# Nanobody replacements against a YdhG-like domain-containing protein

An exposed leucine, on a helix that also carries serines and a cluster of acidic residues, marks this site on a YdhG-like domain-containing protein from an unclassified Marinomonas.

Target sequence: MQALTSSLMLQDYLEKLPIHVKDDFEEIVSLMSLIAPDATLSLKSGMPLFEIDHEGLFGLAARSGYLSLYIPDSELLSHFEERLQPAQMGSDCFHFENLDKMNLNVIAELLSRVKSDLVHKIQHKKIDLH

Starting nanobody: EVQLQESGGGLVQAGGSLRLSCAASGSIIRKSENGWYRQAPGKQREVVAVILIRGRTLYVDSVKGRFTISRDNAKNTVYLQMNSLKPEDTAVYYCNVNDLSRGFRNEWGKGTLVTVSS

A model of the two together, with the target as the first chain:
Amino acid sequence: MQALTSSLMLQDYLEKLPIHVKDDFEEIVSLMSLIAPDATLSLKSGMPLFEIDHEGLFGLAARSGYLSLYIPDSELLSHFEERLQPAQMGSDCFHFENLDKMNLNVIAELLSRVKSDLVHKIQHKKIDLH
Amino acid sequence: EVQLQESGGGLVQAGGSLRLSCAASGSIIRKSENGWYRQAPGKQREVVAVILIRGRTLYVDSVKGRFTISRDNAKNTVYLQMNSLKPEDTAVYYCNVNDLSRGFRNEWGKGTLVTVSS
């Protein structure tokens, strides 16, 4: 029941993407999916969110004129601040209007680090419980 | 439903080259992006190279300058040219198709073994 409802909500979100950010949105979410192919994609907190073992990995929100990329690990994100220029930085996200102005290699490095750190955290947690 | 078949793996000496191919069959995917992944024994599967829908390519640092991902849309086939192979490149290599038209659904090949001897 819940999985079907989440899938329908995600489909609806994707169908309603603002046209001027749609191509950039699709490219980033596809990059996210390729970096974390075993992660689950669903609509959570009003945006598409990737998760591993129910832990948030990263998410992408489409706005009217820009994209917001969310990274729950705000400390890791802060280390990328200068390299993410010209993005506007938040505490757990960054915003950009045009992917062509961004360094896609830096974004891919950030996403890979986020995935690696989360997988390590999850495996460490499982060892502690045994 | 898309079916993926890797080929081109095998045994090669360090410094050698191999070209992997991933042919897609079955349902036609109108909008997709592709990746190559590898899994060494006892390790997690890792991304090696991706080619995005607009043609941008990205590589993990350990293969930059040695590997090249490419796509032939007419043949519905993705390639990984692997040059200057090292023993640490030994792994089962998997191709992946990310289907944007089906909610970014990932489809996986069965894998092809690459063994690089010293």

All structures and outcomes here are model predictions, untested by experiment. Numbering runs sequentially along each chain, not by an antibody scheme. Every mutant is made from the best design so far and compared with it, and all replacements are in the binder.

1. Is binding up, down or flat after F104G? Down, by prediction, so phenylalanine stays. This CDR3 ring lies against target L14, E26, V29 and S30, while its backbone hydrogen-bonds to target S33. Glycine removes the ring and probably loosens the loop, and the mutant cannot be placed reliably on the target.

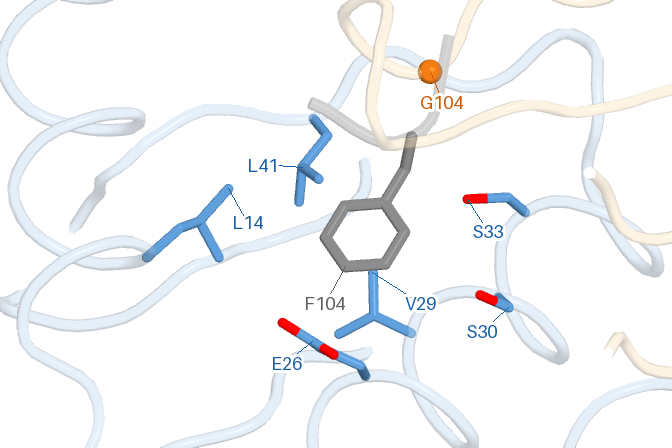
F104G beside target L14, E26, V29 and S30, with the old side chain gray, the new orange and target residues blue. Throughout, dashed lines are the polar contacts of just the one model drawn; some don't hold up in repeat predictions, and the text doesn't count them.

2. How would G103N change the binder's engagement with the target? It greatly strengthens predicted engagement and is carried forward. In CDR3, glycine only grazes target L41, whereas asparagine rests against target L10. Binder L100 also gains contact with target S30. Added contact and a less flexible loop may both contribute.

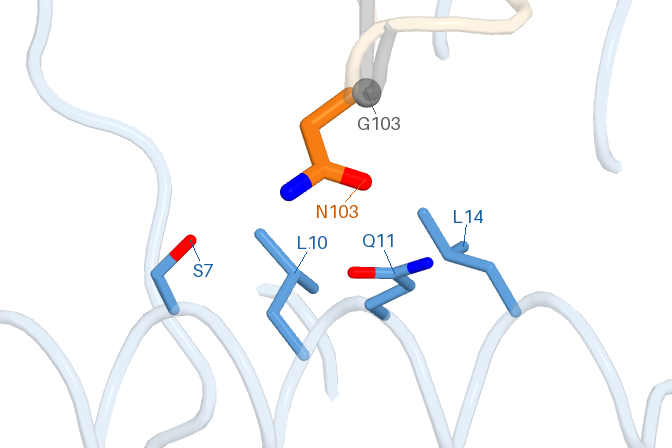
G103N with target S7, L10, Q11 and L14.

3. Does N98L+L100V make a better, worse or equivalent binder? A better one in the model, and both CDR3 replacements are kept. Position 98 gives up hydrogen bonds to target S30 and S33, and now lies against both serines and target L34. The smaller V100 still meets target E26 but leaves S30. Nonpolar packing may suit this helix face, though neither replacement is tested alone.

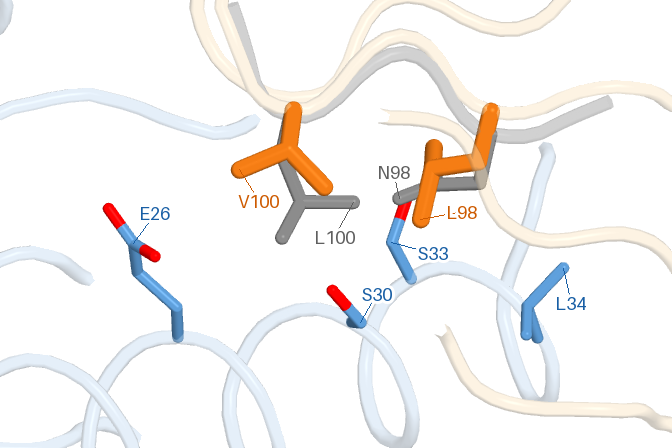
N98L+L100V with target E26, S30, S33 and L34.

4. Could R56S+F104V give the binder a tighter hold? No, the predicted hold is far looser, and the pair is dropped. In CDR2, serine loses the arginine's salt bridges to target E27 and D100. In CDR3, valine finds no stable contact where the ring had a broad one. Either loss could matter.

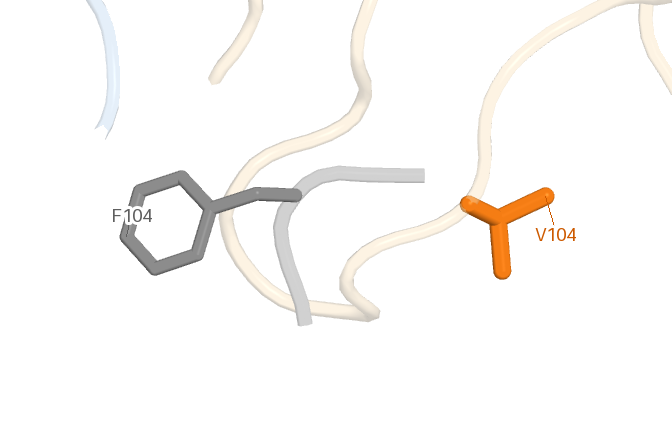
F104V, with the old binder superimposed on the new pose.

5. After G35D+L98I, is binding up, down or flat? Predicted binding is far down, so neither is kept. Aspartate in CDR1 presses on target L34, which glycine hardly reaches, while isoleucine keeps the leucine's partners. Binder E33 loses its hydrogen bond to target S30. A charge beside a nonpolar residue may be costly, as may isoleucine's different branching.

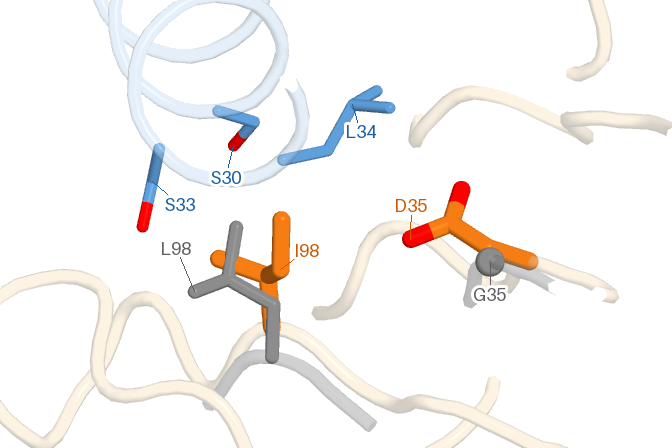
G35D+L98I with target S30, S33 and L34.

6. What would L58W do to engagement? It strengthens modelled engagement and joins the best design so far. This CDR2 position trades target L31, L104 and N105 for target I35, A108 and S112. The larger ring plausibly covers helical surface beyond leucine's reach.

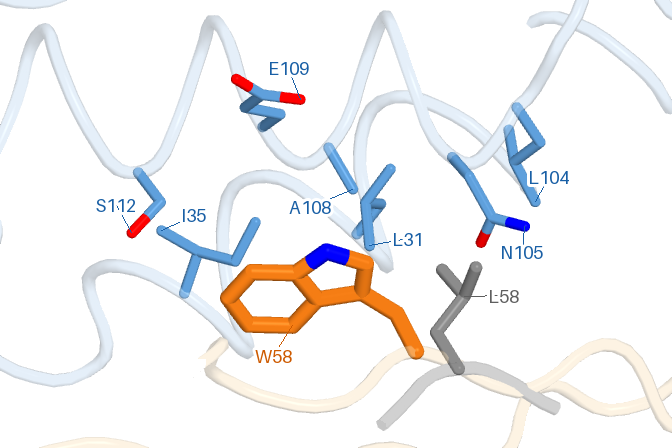
L58W among target L31, I35, L104, A108 and S112.

7. Is the V100I+N106E mutant better, worse or equivalent? It is predicted to be about equivalent and is set aside. Isoleucine meets target E26 just as valine does. Glutamate at CDR3 position 106 stays against target P37 but loses the hydrogen bond to target S33, which may therefore be dispensable.

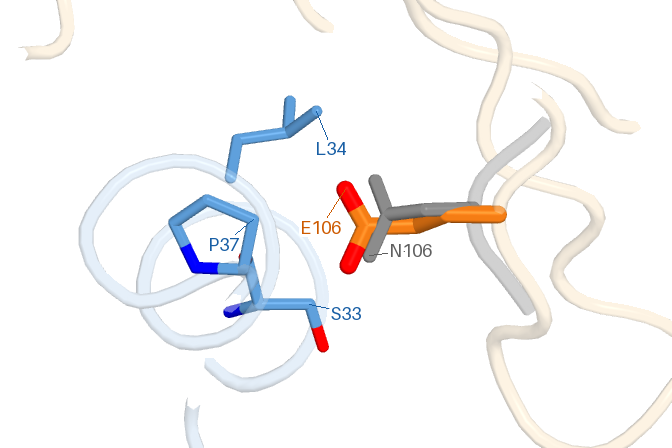
N106E near target S33, L34 and P37.

8. Could F104N tighten the hold on the target? No, the computed hold is looser, and phenylalanine remains. Asparagine merely brushes target V29, S30 and S33, and binder K31 loses its salt bridge to target E26. A short polar side chain seems a poor match for the patch around target L14, V29 and L41.

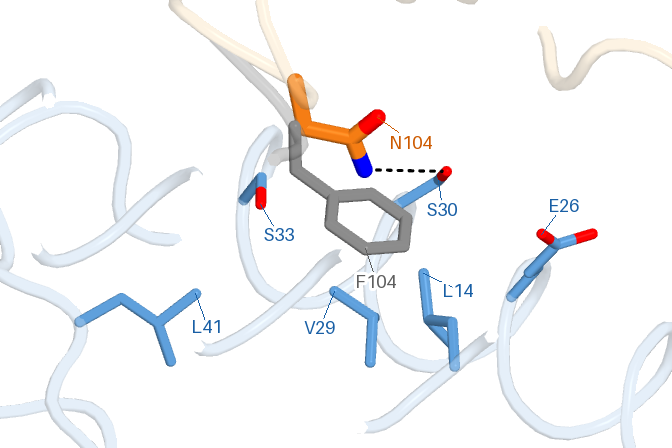
F104N with target L14, V29, S30, S33 and L41.

9. Does L98F send binding up or down, or leave it flat? Down in the prediction, so leucine stays. Phenylalanine touches the same target residues, S30, S33 and L34, but binder F104 loses contact with target E26 and S30. The new ring may crowd its neighbor.

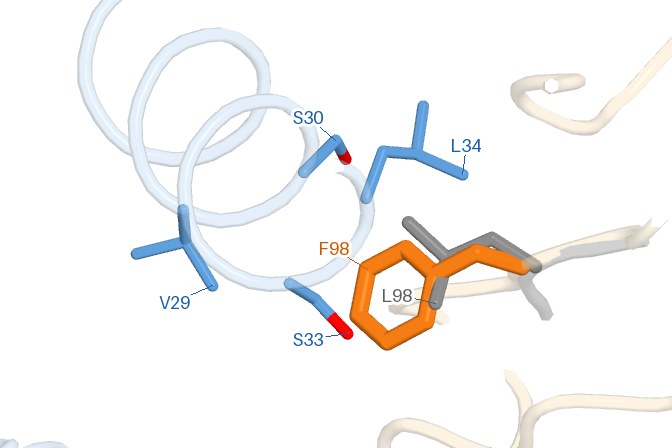
L98F with target V29, S30, S33 and L34.

10. How would R54K+W58G alter engagement? It sharply weakens predicted engagement, and both are discarded. Lysine preserves the positive charge in CDR2 but not the salt bridges to target D24 and E27. Glycine gives up the ring's contacts with target I35, A108 and S112. The two costs cannot be separated here.

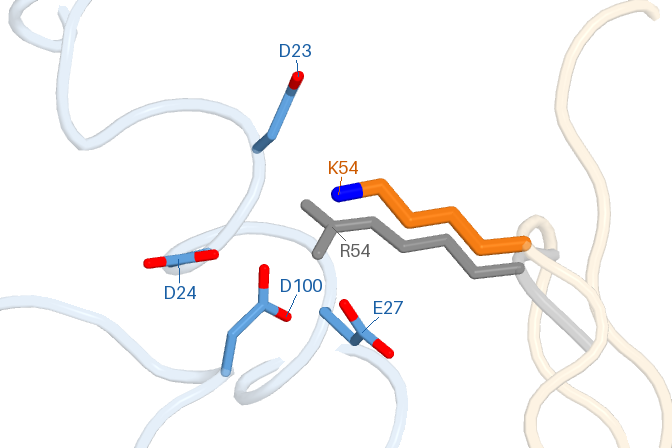
R54K near target D23, D24, E27 and D100.

11. Is the binder better, worse or equivalent with E33A+N106Q? Better, by prediction, and both go forward. Alanine in CDR1 gives up a hydrogen bond to target S30, while glutamine swaps a bond to target S33 for one to the backbone of target P37. Binder I53 gains contacts with target E26 and E27. Removing a negative charge near these acids may help, as may glutamine's reach.

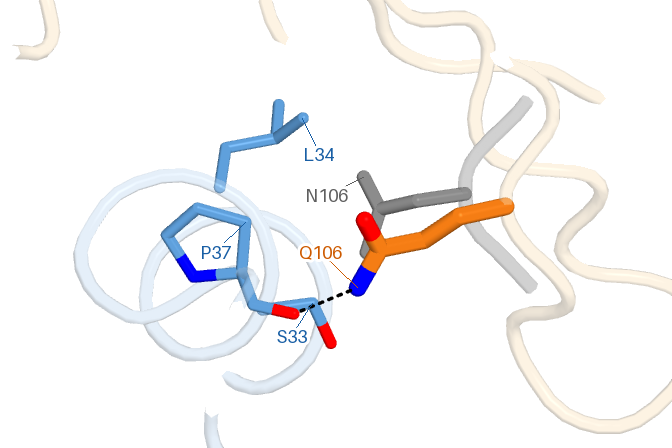
N106Q beside target S33, L34 and P37.

12. Might F104M+Q106M give a tighter hold? No, the expected hold stays similar, and the pair is not adopted. Binder M104 retains target V29 and L41 from the ring's wider footprint. Binder M106 loses the hydrogen bond but lies against target S33 and P37. A long nonpolar side chain can apparently stand in for the ring, at least in this pairing.

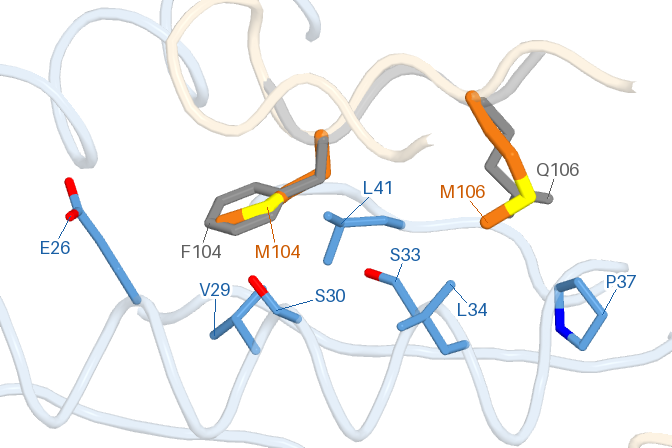
F104M+Q106M with target V29, S33, P37 and L41.

13. Is binding up, down or flat with I53T+N103T? Essentially flat in the model, so the best design so far stands. Threonine at CDR2 position 53 exchanges packing against target E26 and E27 for another hydrogen bond to E27. Binder T103 keeps target L14 and adds L10. Both positions seem to allow some variety.

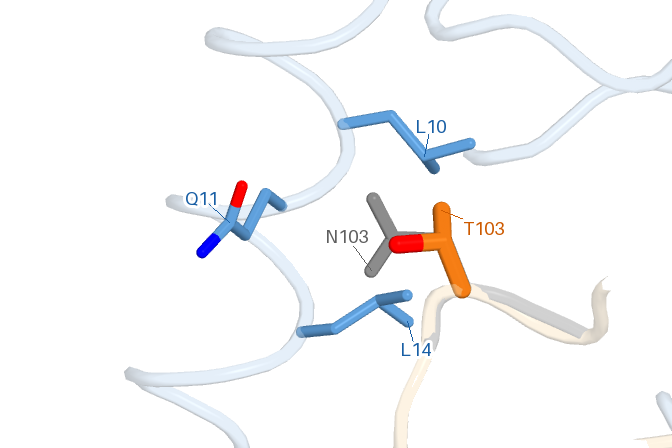
N103T with target L10, Q11 and L14.

14. How would K31Y affect engagement? It leaves predicted engagement about unchanged and is not kept. The CDR1 lysine forms a salt bridge with target E26 but sits near the like charge of target K22. Tyrosine instead rests on E26 and hydrogen-bonds to it, so lost attraction may be offset by new contact and relieved repulsion.

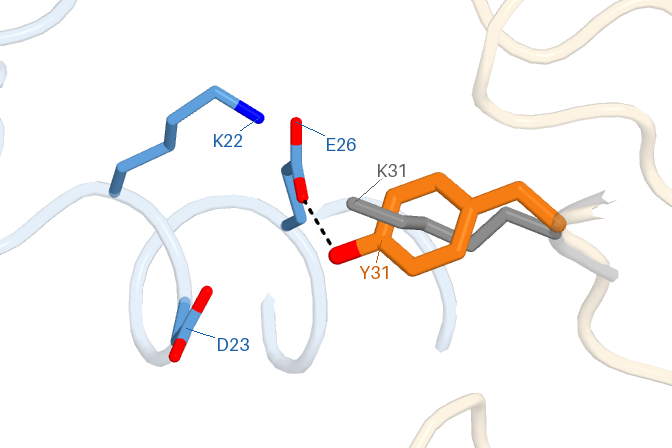
K31Y near target K22, D23 and E26.

15. Does A33V+L52Y yield a better, worse or equivalent binder? A far worse one, as computed, and both are dropped. The CDR2 leucine nestles among target E27, S30, L31 and L104, of which tyrosine keeps only E27. Valine meets target S30, and binder K31 loses its salt bridge. Extra bulk at either position may disturb the fit.

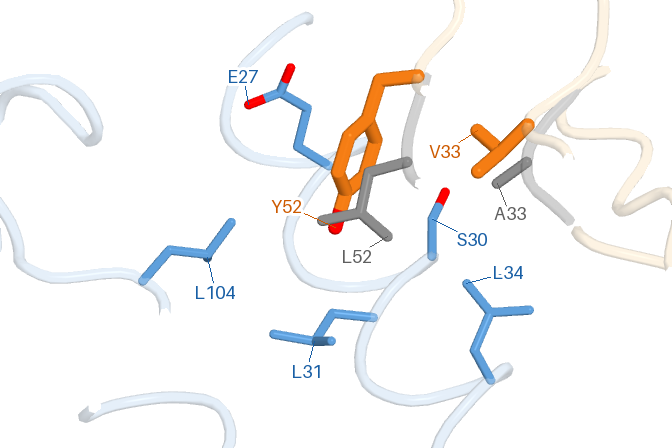
A33V+L52Y with target E27, S30, L31, L34 and L104.

16. Could G35P+R56K make the hold tighter? No, it is predicted to be looser, so neither is retained. Proline adds contact with target L34 but constrains the backbone. Lysine stays against target L104 yet loses the salt bridge to target D100. Backbone strain or the missing bridge could explain the decline.

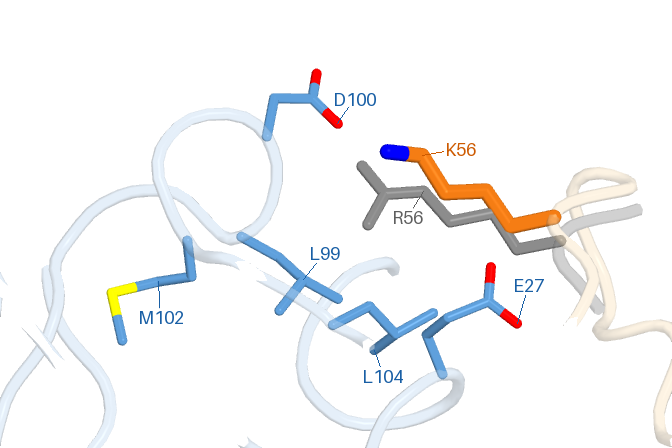
R56K among target E27, L99, D100 and L104.

17. Is binding after N96L up, down or flat? Predicted binding is about flat, and asparagine stays. Leucine in CDR3 makes fuller contact with target L34, while binder F104 loses target L41, so gain and loss may cancel.

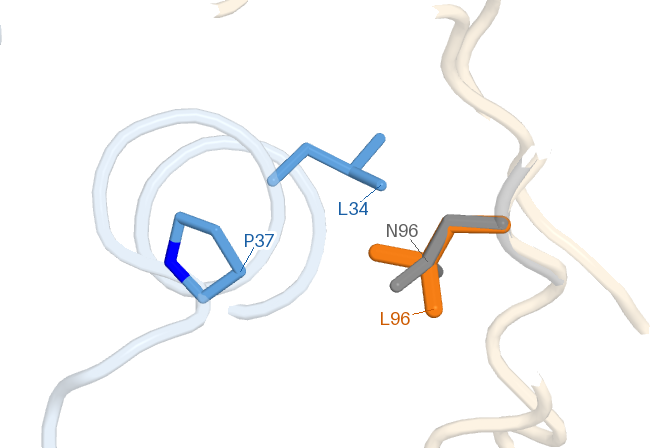
N96L beside target L34 and P37.

The best design overall carries E33A+L58W+N98L+L100V+G103N+N106Q. It is predicted to bind far better than the starting nanobody, with a confidently modelled interface.

Final sequence: EVQLQESGGGLVQAGGSLRLSCAASGSIIRKSANGWYRQAPGKQREVVAVILIRGRTWYVDSVKGRFTISRDNAKNTVYLQMNSLKPEDTAVYYCNVLDVSRNFRQEWGKGTLVTVSS

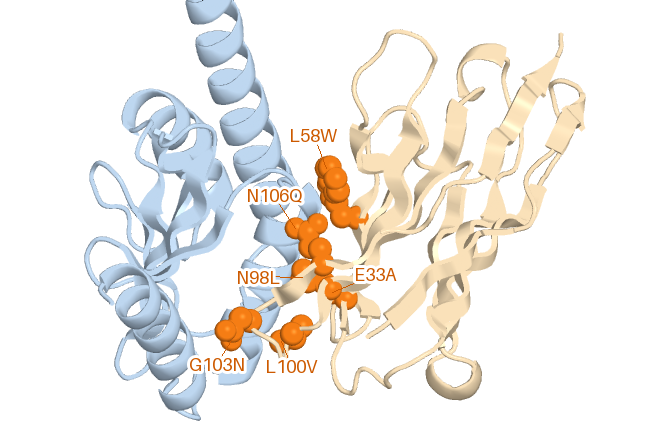
The final complex, with the target pale blue, the binder pale orange and side chains that differ from the start as orange spheres.

The predictions favor a large nonpolar side chain at binder position 104, covering target V29 and L41, and tryptophan at binder 58, reaching target A108 and S112. At binder 103 they prefer asparagine to glycine, with threonine a plausible alternative. On evidence from paired replacements, they also favor binder leucines at 52 and 98 against the target helix, alanine at 33 together with glutamine at 106, and arginines at 54 and 56 facing target D24, E27 and D100. Framework residues Y37 and W108, never varied, lie against target P37, while binder positions 31, 53, 96, 100 and 106 appear to leave some freedom.

In the binder, the predictions argue against short side chains at 104 and an aromatic ring at 98. Less certainly, they also disfavor added bulk at 33 and 52, aspartate or proline in place of G35, and lysine as a substitute for R54 or R56.